# Designing an antibody Fv against the FAD-binding domain of ferredoxin–NADP reductase

The Fv covered an acidic, glycine-containing loop and several neighboring strands on the FAD-binding FR-type domain of ferredoxin–NADP reductase from Picosynechococcus sp. That surface mixed small hydrophobic side chains with exposed tyrosines and arginines. All structures and binding outcomes described here came from computation, and none was measured.

Target: KTPFLGKCIENYELVDEGGSGTVRHVTFDISEGDLRYLEGQSIGIIPPGEDKNGKPHKLRLYSIASTRHGDMEDNKTVSLCVRQLEYQDPESGETVYGVCSTYLCNLPVGTDDVKITGPVGKEMLL

Starting Fv: VH: EVQLVESGAEVKKPGSSVKVSCKASGGTFRYNTITWVRQAPGQGLEWVGGFIPILRNPNYAQKFQGRVTITADESTSTAYMELTSLTSEDTAVYYCAREHLKSSLSLYPWGQGTLVTVSS VL: DIQLTQSPSSLSASVGDRVTITCQASQDFEEPINWYQQKPGKAPNLLIYDTFSLHTGVPSRFRGSGSGTDFTFTISSLQPEDIATYYCQQEVAFLYTFGQGTRLEIK

Modelled complex:
Amino acid sequence: KTPFLGKCIENYELVDEGGSGTVRHVTFDISEGDLRYLEGQSIGIIPPGEDKNGKPHKLRLYSIASTRHGDMEDNKTVSLCVRQLEYQDPESGETVYGVCSTYLCNLPVGTDDVKITGPVGKEMLL
Amino acid sequence: EVQLVESGAEVKKPGSSVKVSCKASGGTFRYNTITWVRQAPGQGLEWVGGFIPILRNPNYAQKFQGRVTITADESTSTAYMELTSLTSEDTAVYYCAREHLKSSLSLYPWGQGTLVTVSS
Amino acid sequence: DIQLTQSPSSLSASVGDRVTITCQASQDFEEPINWYQQKPGKAPNLLIYDTFSLHTGVPSRFRGSGSGTDFTFTISSLQPEDIATYYCQQEVAFLYTFGQGTRLEIK
């Protein structure tokens, strides 16, 4: 459960059709580490900072979007399709943002300290 | 507004395969995830797998990994689910359902369902 | 491992009753819950998305609430046409999980 530190090398909007949401293609360079994956696996991302109780954030799983056609070197990159979670809680009146999805969707290209775990394969659920 | 129409009912023998189609009309096909949910007689809903056309990438429930192949043909706006090595426990109604990548995390609309019966 | 546990598995109620169904997630994924109605012989139909929001055309007697791991579905005044099985559902990283369902009947 020791995170690999990945570098963001791509982050762009995937869907240009209308609507208020954001869906990003986010790519990490993993060439300098031991992270290896197969198509159909997931990786975990640990967002920085602490939750509302002062504890480290739990990892969030994202399905790997890169295929052998988009990654000619199995160990050089991994890509995710990330939907930014955003909805309104009518009881509180607040907009709820997903912590990890927002972190990833706003991630600047060049960020090199992204905590990545996994992969996890046949057990796609934790 | 998107509509989903599935292929007709099928009767299969154990050990064979079935391929169900789901044709979408309306909307932009490549921006939708088409997912497959089955329901055995008298049972609840069970996710099988899905396909994200913009990424040309399927994902599968662990239970079906190795037996299911989900594909799509953007030119005909049609998704396909193929399930192999059928047993009587695969008898179910197979639904396709749509999720737009940007507008919600929910499944709407659903196809009408395809009954697959596996019997000797 | 995403698991959604609904309570109760079945219930009978009279027209006009308040009906409450709960859905508990195995852990807090910070994802909303959706609710579906399924009538016999029909495909499921979306009622509530993003935990709180009514799908277009859904009567205001239906309500969703909750957060974290604990979610609730309520019918404020049961009508005869509400006889159905109800499912909660959550999506995490394009993985979909349904609760086992709650069958609602009229006494």

Numbering runs sequentially along each chain, without an antibody numbering scheme. Binder residues are marked VH or VL, and unmarked residues belong to the target. A script chose the changes, and each candidate was compared with the parent, meaning the best design up to that point.

## The edges and center of the footprint

The first candidate combined VL phenylalanine 52 to aspartate, VL glutamate 91 to aspartate and VL phenylalanine 94 to histidine. VL Phe52 had rested against Tyr87, Asp89 and Pro90, and VL Phe94 against Cys81, while VL Glu91 had no consistent partner. Computed binding went down sharply, and no reliable bound arrangement emerged. Making both phenylalanines polar, with a carboxylate near Asp89, may have been costly, but no change could be blamed individually.

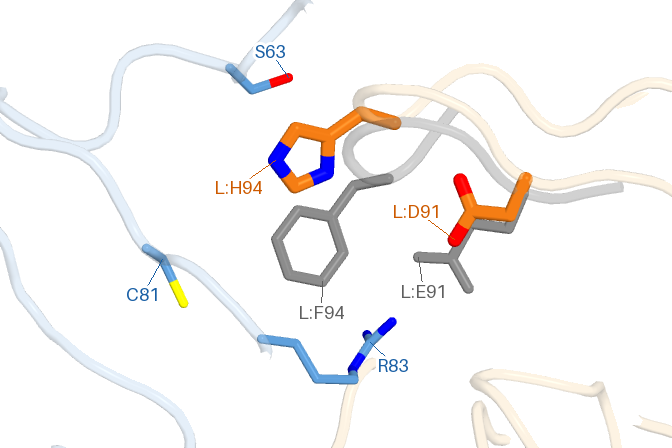
VL phenylalanine 94 to histidine and VL glutamate 91 to aspartate, overlaid on the parent's pose near Ser63, Cys81 and Arg83, with old side chains gray, new ones orange and target residues blue. Throughout, dashed lines are the polar contacts of just the one model drawn; only those that persist from model to model count as bonds in the text.

Next came VH threonine 28 to arginine, VH asparagine 57 to aspartate and VH leucine 105 to phenylalanine. VH Thr28 had hydrogen-bonded to Glu17 and VH Asn57 to the Ile64 backbone, and VH Leu105 had leaned on Arg83. Again computed binding went far down, and the Fv could not be placed with confidence. Aspartate lacks asparagine's side-chain hydrogen-bond donor, and the other replacements added bulk, but their effects were inseparable.

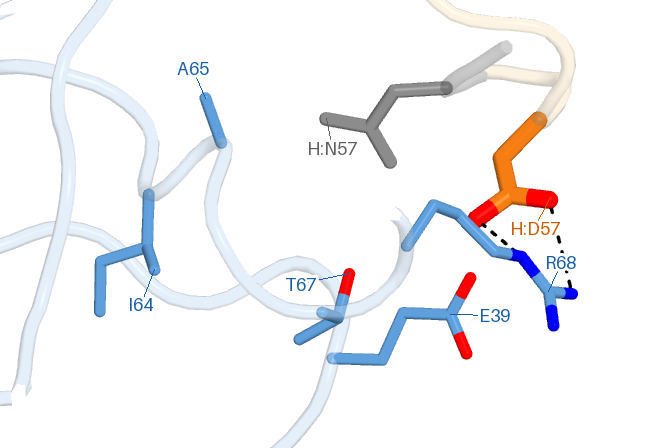
VH asparagine 57 to aspartate, with Glu39, Ile64, Ala65, Thr67 and Arg68.

VH asparagine 57 to methionine replaced that same partner of the Ile64 backbone, this time alone. Computed binding held about level. The methionine only grazed Ile64 and Ala65, while contacts appeared elsewhere: VH Tyr60 with Met124, VH Lys102 with Gly18, and the VH Ser103 backbone with Arg83. The asparagine's hydrogen bond was apparently dispensable, or these gains offset it.

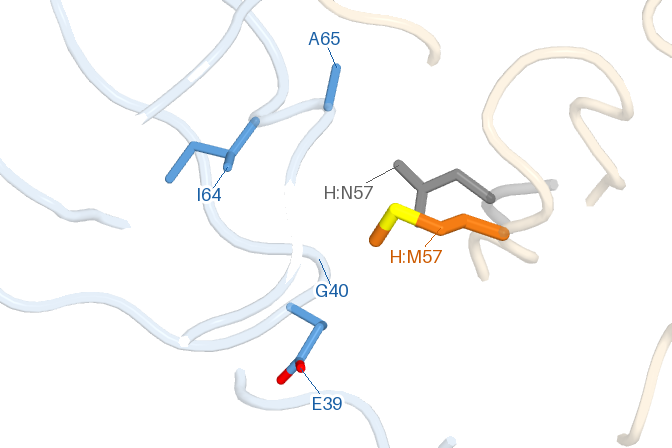
VH asparagine 57 to methionine, with Glu39, Gly40, Ile64 and Ala65.

In CDR-H3, VH leucine 101 to aspartate altered a residue whose side chain lay against Val15 and whose backbone hydrogen-bonded to Arg83. This single change sent computed binding steeply down and left no trustworthy pose. Although Arg83 might seem to invite an acid, the side chain faced a hydrophobic spot. Aspartate probably lost that packing and put a charge where water could not easily reach it.

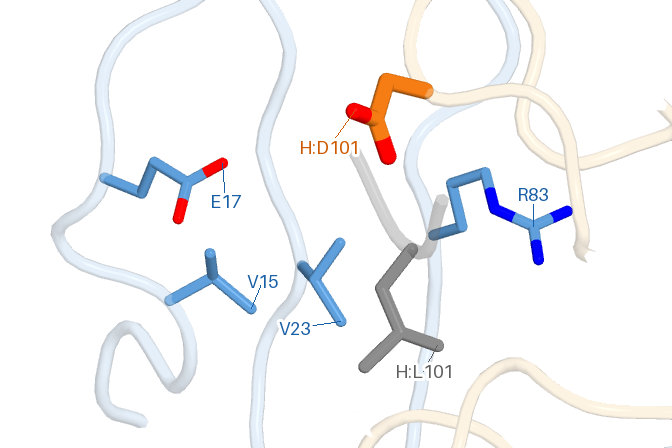
VH leucine 101 to aspartate, overlaid on the parent's pose beside Val15, Glu17, Val23 and Arg83.

## Around Arg83 and the Tyr87 strand

VH threonine 33 to isoleucine changed a CDR-H1 residue with no lasting target contact. Computed binding went up, and this candidate became the parent. The isoleucine just brushed Arg83, and VH Lys102 gained packing against Val23. With so little direct contact, the benefit may have come from a larger nonpolar side chain supporting the neighboring CDR-H3 loop.

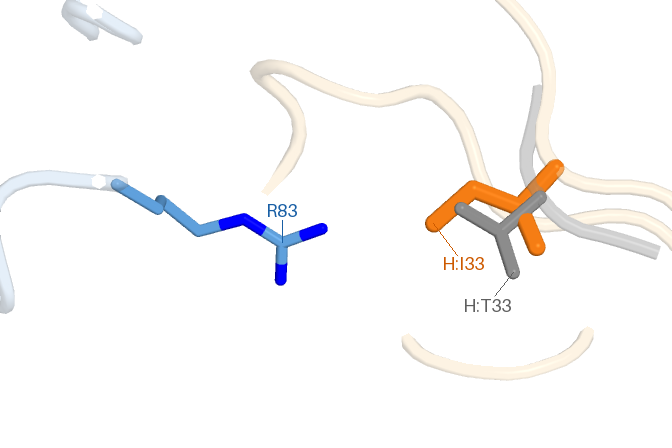
VH threonine 33 to isoleucine, beside Arg83.

The following candidate carried VH asparagine 57 to phenylalanine, VL phenylalanine 52 to arginine and VL glutamate 91 to tyrosine. In this parent, VH Asn57 grazed Ala65, VL Phe52 still covered Tyr87, Asp89 and Pro90, and VL Glu91 formed a salt bridge with Arg83. A large drop in computed binding followed, with no dependable pose. Losing the aromatic packing or the salt bridge could have explained it, as could crowding at VH position 57.

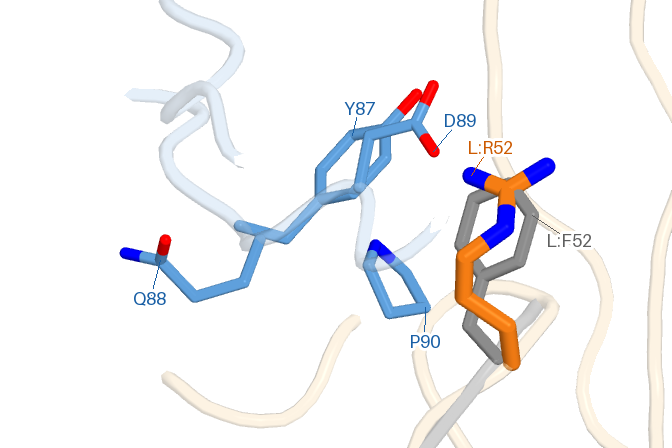
VL phenylalanine 52 to arginine, overlaid on the parent's pose near Tyr87, Gln88, Asp89 and Pro90.

VH serine 103 to arginine lengthened a residue that had made only glancing contact with Arg83. Computed binding stayed much the same, so the serine remained. The arginine lay against Gly18 but made no salt bridge with the acidic loop, suggesting room for a long side chain and little reward for it.

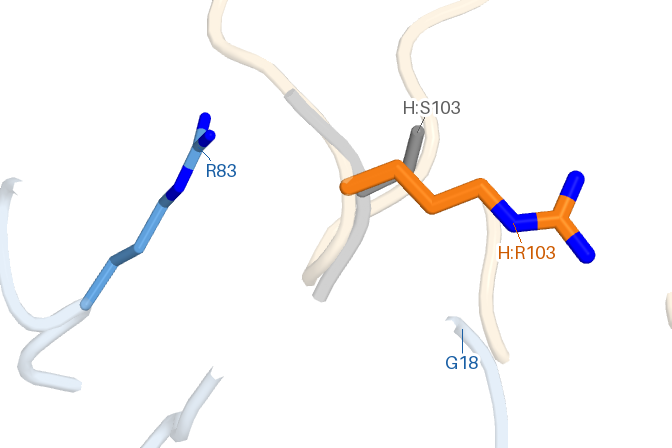
VH serine 103 to arginine, with Gly18 and Arg83.

## The Ala65 and Tyr87 flanks, and CDR-H1

VH asparagine 57 to methionine returned, now with VH serine 106 to valine and VL threonine 51 to isoleucine. The asparagine had been skimming Ala65, and neither of the others had a regular target contact. Together they took computed binding up, and all three were carried forward. VH Met57 packed against Ala65 and VL Ile51 against Tyr87, VH Val106 had no steady partner, and VH His100 gained a hydrogen bond to Glu17. Extra hydrophobic contact on both flanks was a plausible reason. Methionine alone had been neutral in the earlier parent, however, and no single change could take the credit.

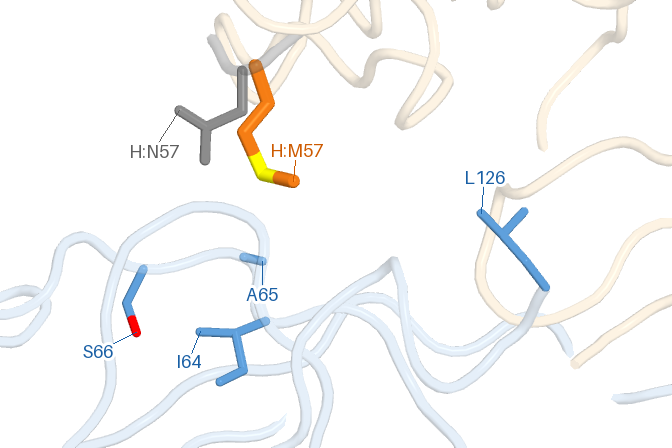
VH asparagine 57 to methionine, with Ile64, Ala65, Ser66 and Leu126.

VH isoleucine 34 to methionine involved a residue that did not engage the target. Up went computed binding, making this the new parent. The methionine did not engage the target either, so the contacts offered no explanation. This position usually points into the VH core, where repacking might have adjusted CDR-H1.

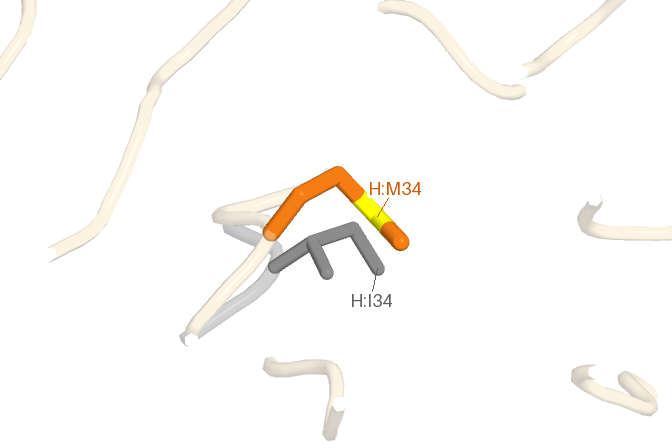
VH isoleucine 34 to methionine, with no target residue near enough to draw.

VH tyrosine 31 to glutamate replaced a ring that lay against Val15 and Glu17 and a hydrogen bond to Asp16. Computed binding went down. The glutamate kept only the Val15 contact, and both VH Thr28 and VH His100 lost their hydrogen bonds to Glu17. New contacts from VH Lys102 to Gly21 and VH Leu105 to Arg83 did not compensate. The acidic loop probably repelled the carboxylate, which also offered less packing surface than tyrosine.

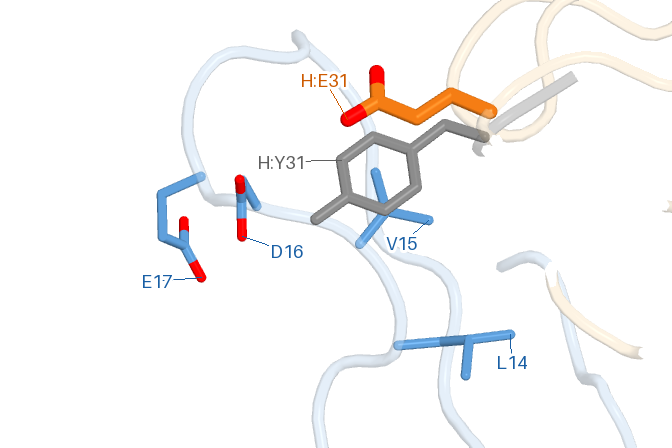
VH tyrosine 31 to glutamate, with Leu14, Val15, Asp16 and Glu17.

## CDR-H3 and the surrounding loops

VH serine 104 to asparagine modified a residue in faint contact with Glu86. Computed binding showed no real change, and the parent was kept. The asparagine hydrogen-bonded to the Glu86 backbone, and VH Leu55 picked up packing against Ala65. The new hydrogen bond may simply have replaced one with water.

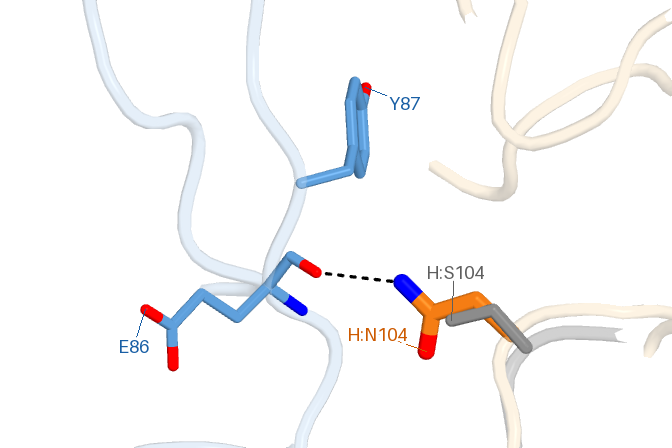
VH serine 104 to asparagine, with Glu86 and Tyr87.

VH glutamate 99 to phenylalanine substituted a residue that formed a salt bridge with Arg83. The change drove computed binding far down. The ring hardly reached Arg83, and VH His100 lost its hydrogen bond to Glu17, although VL Pro32 gained contact with Tyr87. Arg83 likely needed its countercharge, and the bulky ring may also have disturbed CDR-H3.

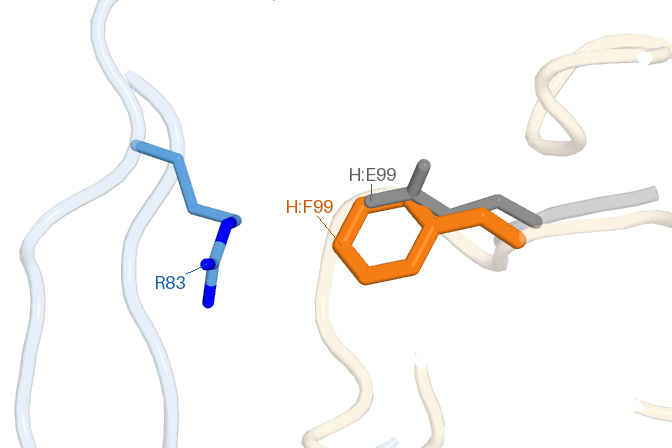
VH glutamate 99 to phenylalanine, beside Arg83.

Another candidate joined VH proline 53 to threonine, VH valine 106 to serine and VL leucine 95 to arginine, all at positions without persistent target contacts. Computed binding was essentially unmoved, and none was adopted. The replacements also found no partners, while VH Leu101 gained packing against Val23 and VH Lys102 lost its hydrogen bond to the Val15 backbone. The result hinted that VH Val106 was not essential, though the accompanying changes could have masked its loss.

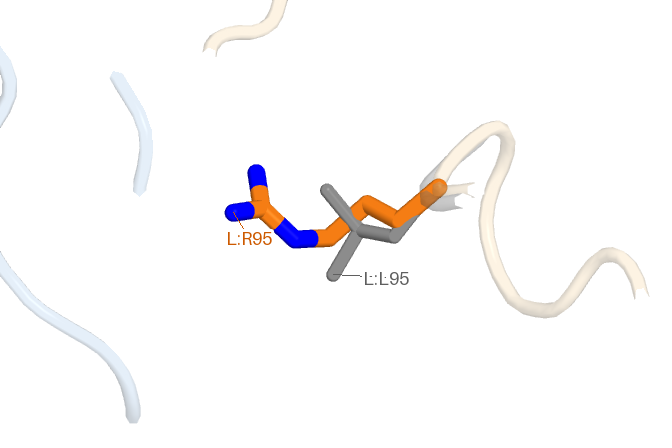
VL leucine 95 to arginine, with no target residue within drawing range.

VH serine 103 to aspartate revisited a residue whose backbone, in this parent, hydrogen-bonded to Arg83. Computed binding went neither up nor down appreciably, and the serine stayed. The aspartate only skimmed Gly19 and Arg83. Since both charges had been tolerated here, the side chain was probably exposed to solvent.

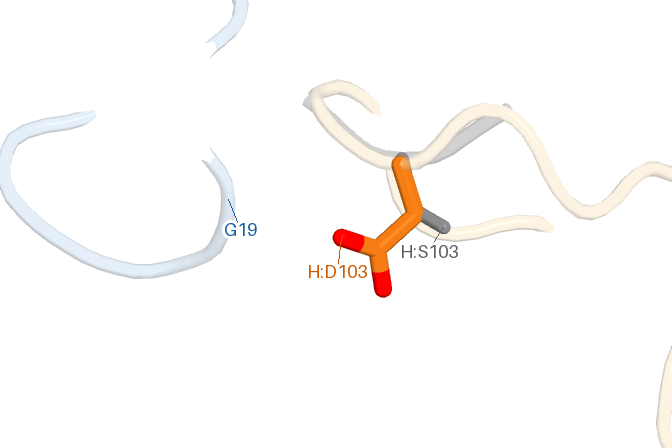
VH serine 103 to aspartate, beside Gly19.

VL aspartate 50 to tyrosine changed a residue that sat against Tyr87. Computed binding remained about where it had been. The tyrosine also packed against Tyr87, VL Pro32 joined it there, and VH Leu101 gained contacts with Val23 and Cys81. These additions brought no clear predicted benefit, perhaps because VL Ile51 and VL Phe52 already covered Tyr87. The aspartate was retained.

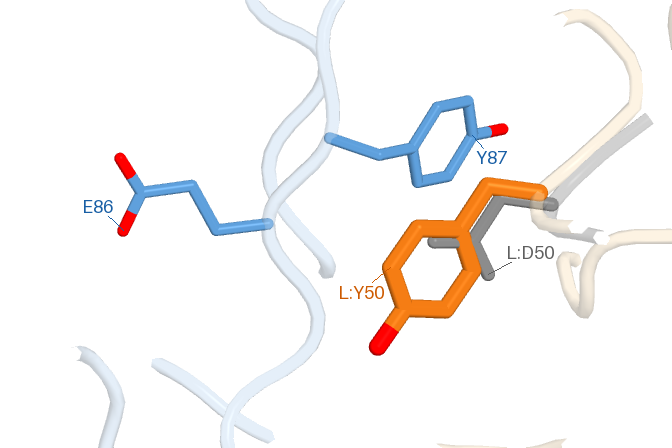
VL aspartate 50 to tyrosine, with Glu86 and Tyr87.

## The whole interface

The best design was the parent established by VH isoleucine 34 to methionine. It differed from the start by VH Ile33, VH Met34, VH Met57, VH Val106 and VL Ile51. Its computed binding had gone far up from the starting level, and its interface was predicted with confidence.

Final Fv: VH: EVQLVESGAEVKKPGSSVKVSCKASGGTFRYNIMTWVRQAPGQGLEWVGGFIPILRMPNYAQKFQGRVTITADESTSTAYMELTSLTSEDTAVYYCAREHLKSSLVLYPWGQGTLVTVSS VL: DIQLTQSPSSLSASVGDRVTITCQASQDFEEPINWYQQKPGKAPNLLIYDIFSLHTGVPSRFRGSGSGTDFTFTISSLQPEDIATYYCQQEVAFLYTFGQGTRLEIK

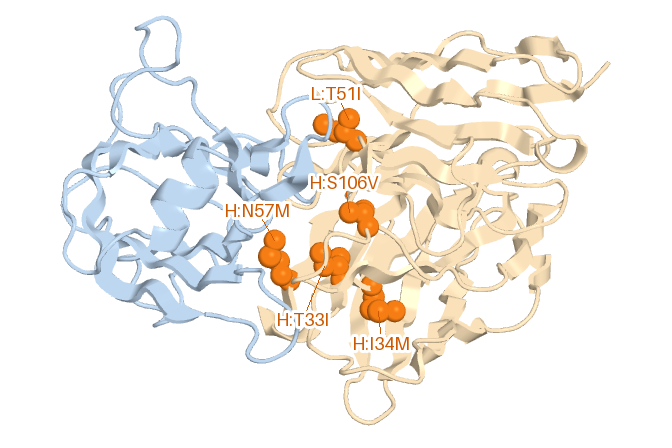
The final complex, with the target pale blue, the binder pale orange and side chains that differ from the start as orange spheres.

The predictions most clearly favored an acid at VH 99 to pair with Arg83, a hydrophobic side chain at VH 101 against Val15, and tyrosine at VH 31 along Val15, Asp16 and Glu17. VH Thr28 and VH His100 hydrogen-bonded to Glu17, and the backbones of VH Leu101 and VH Ser103 to Arg83. Salt bridges from VH Lys102 to Glu13 and VL Glu30 to Arg60 persisted, but were never tested.

Around that center, the predictions leaned toward nonpolar coverage: VH Ile54 and VH Leu55 on Leu14, VH Met57 on Ser63 and Ala65, VL Phe94 on Cys81, and VL Ile51 and VL Phe52 on Tyr87. That evidence was weaker, resting mostly on modelled contacts and combined changes. They also favored VH Ile33 and VH Met34, which had little or no target contact, and were indifferent to the changes tried at VH 103, VH 104 and VL 50.

The predictions argued against an acid at VH 31 or VH 101 and against trading the VH 99 carboxylate for a hydrophobic ring. They also advised caution with VL Phe52 and VL Glu91, which were only ever replaced together, in candidates whose computed binding went far down.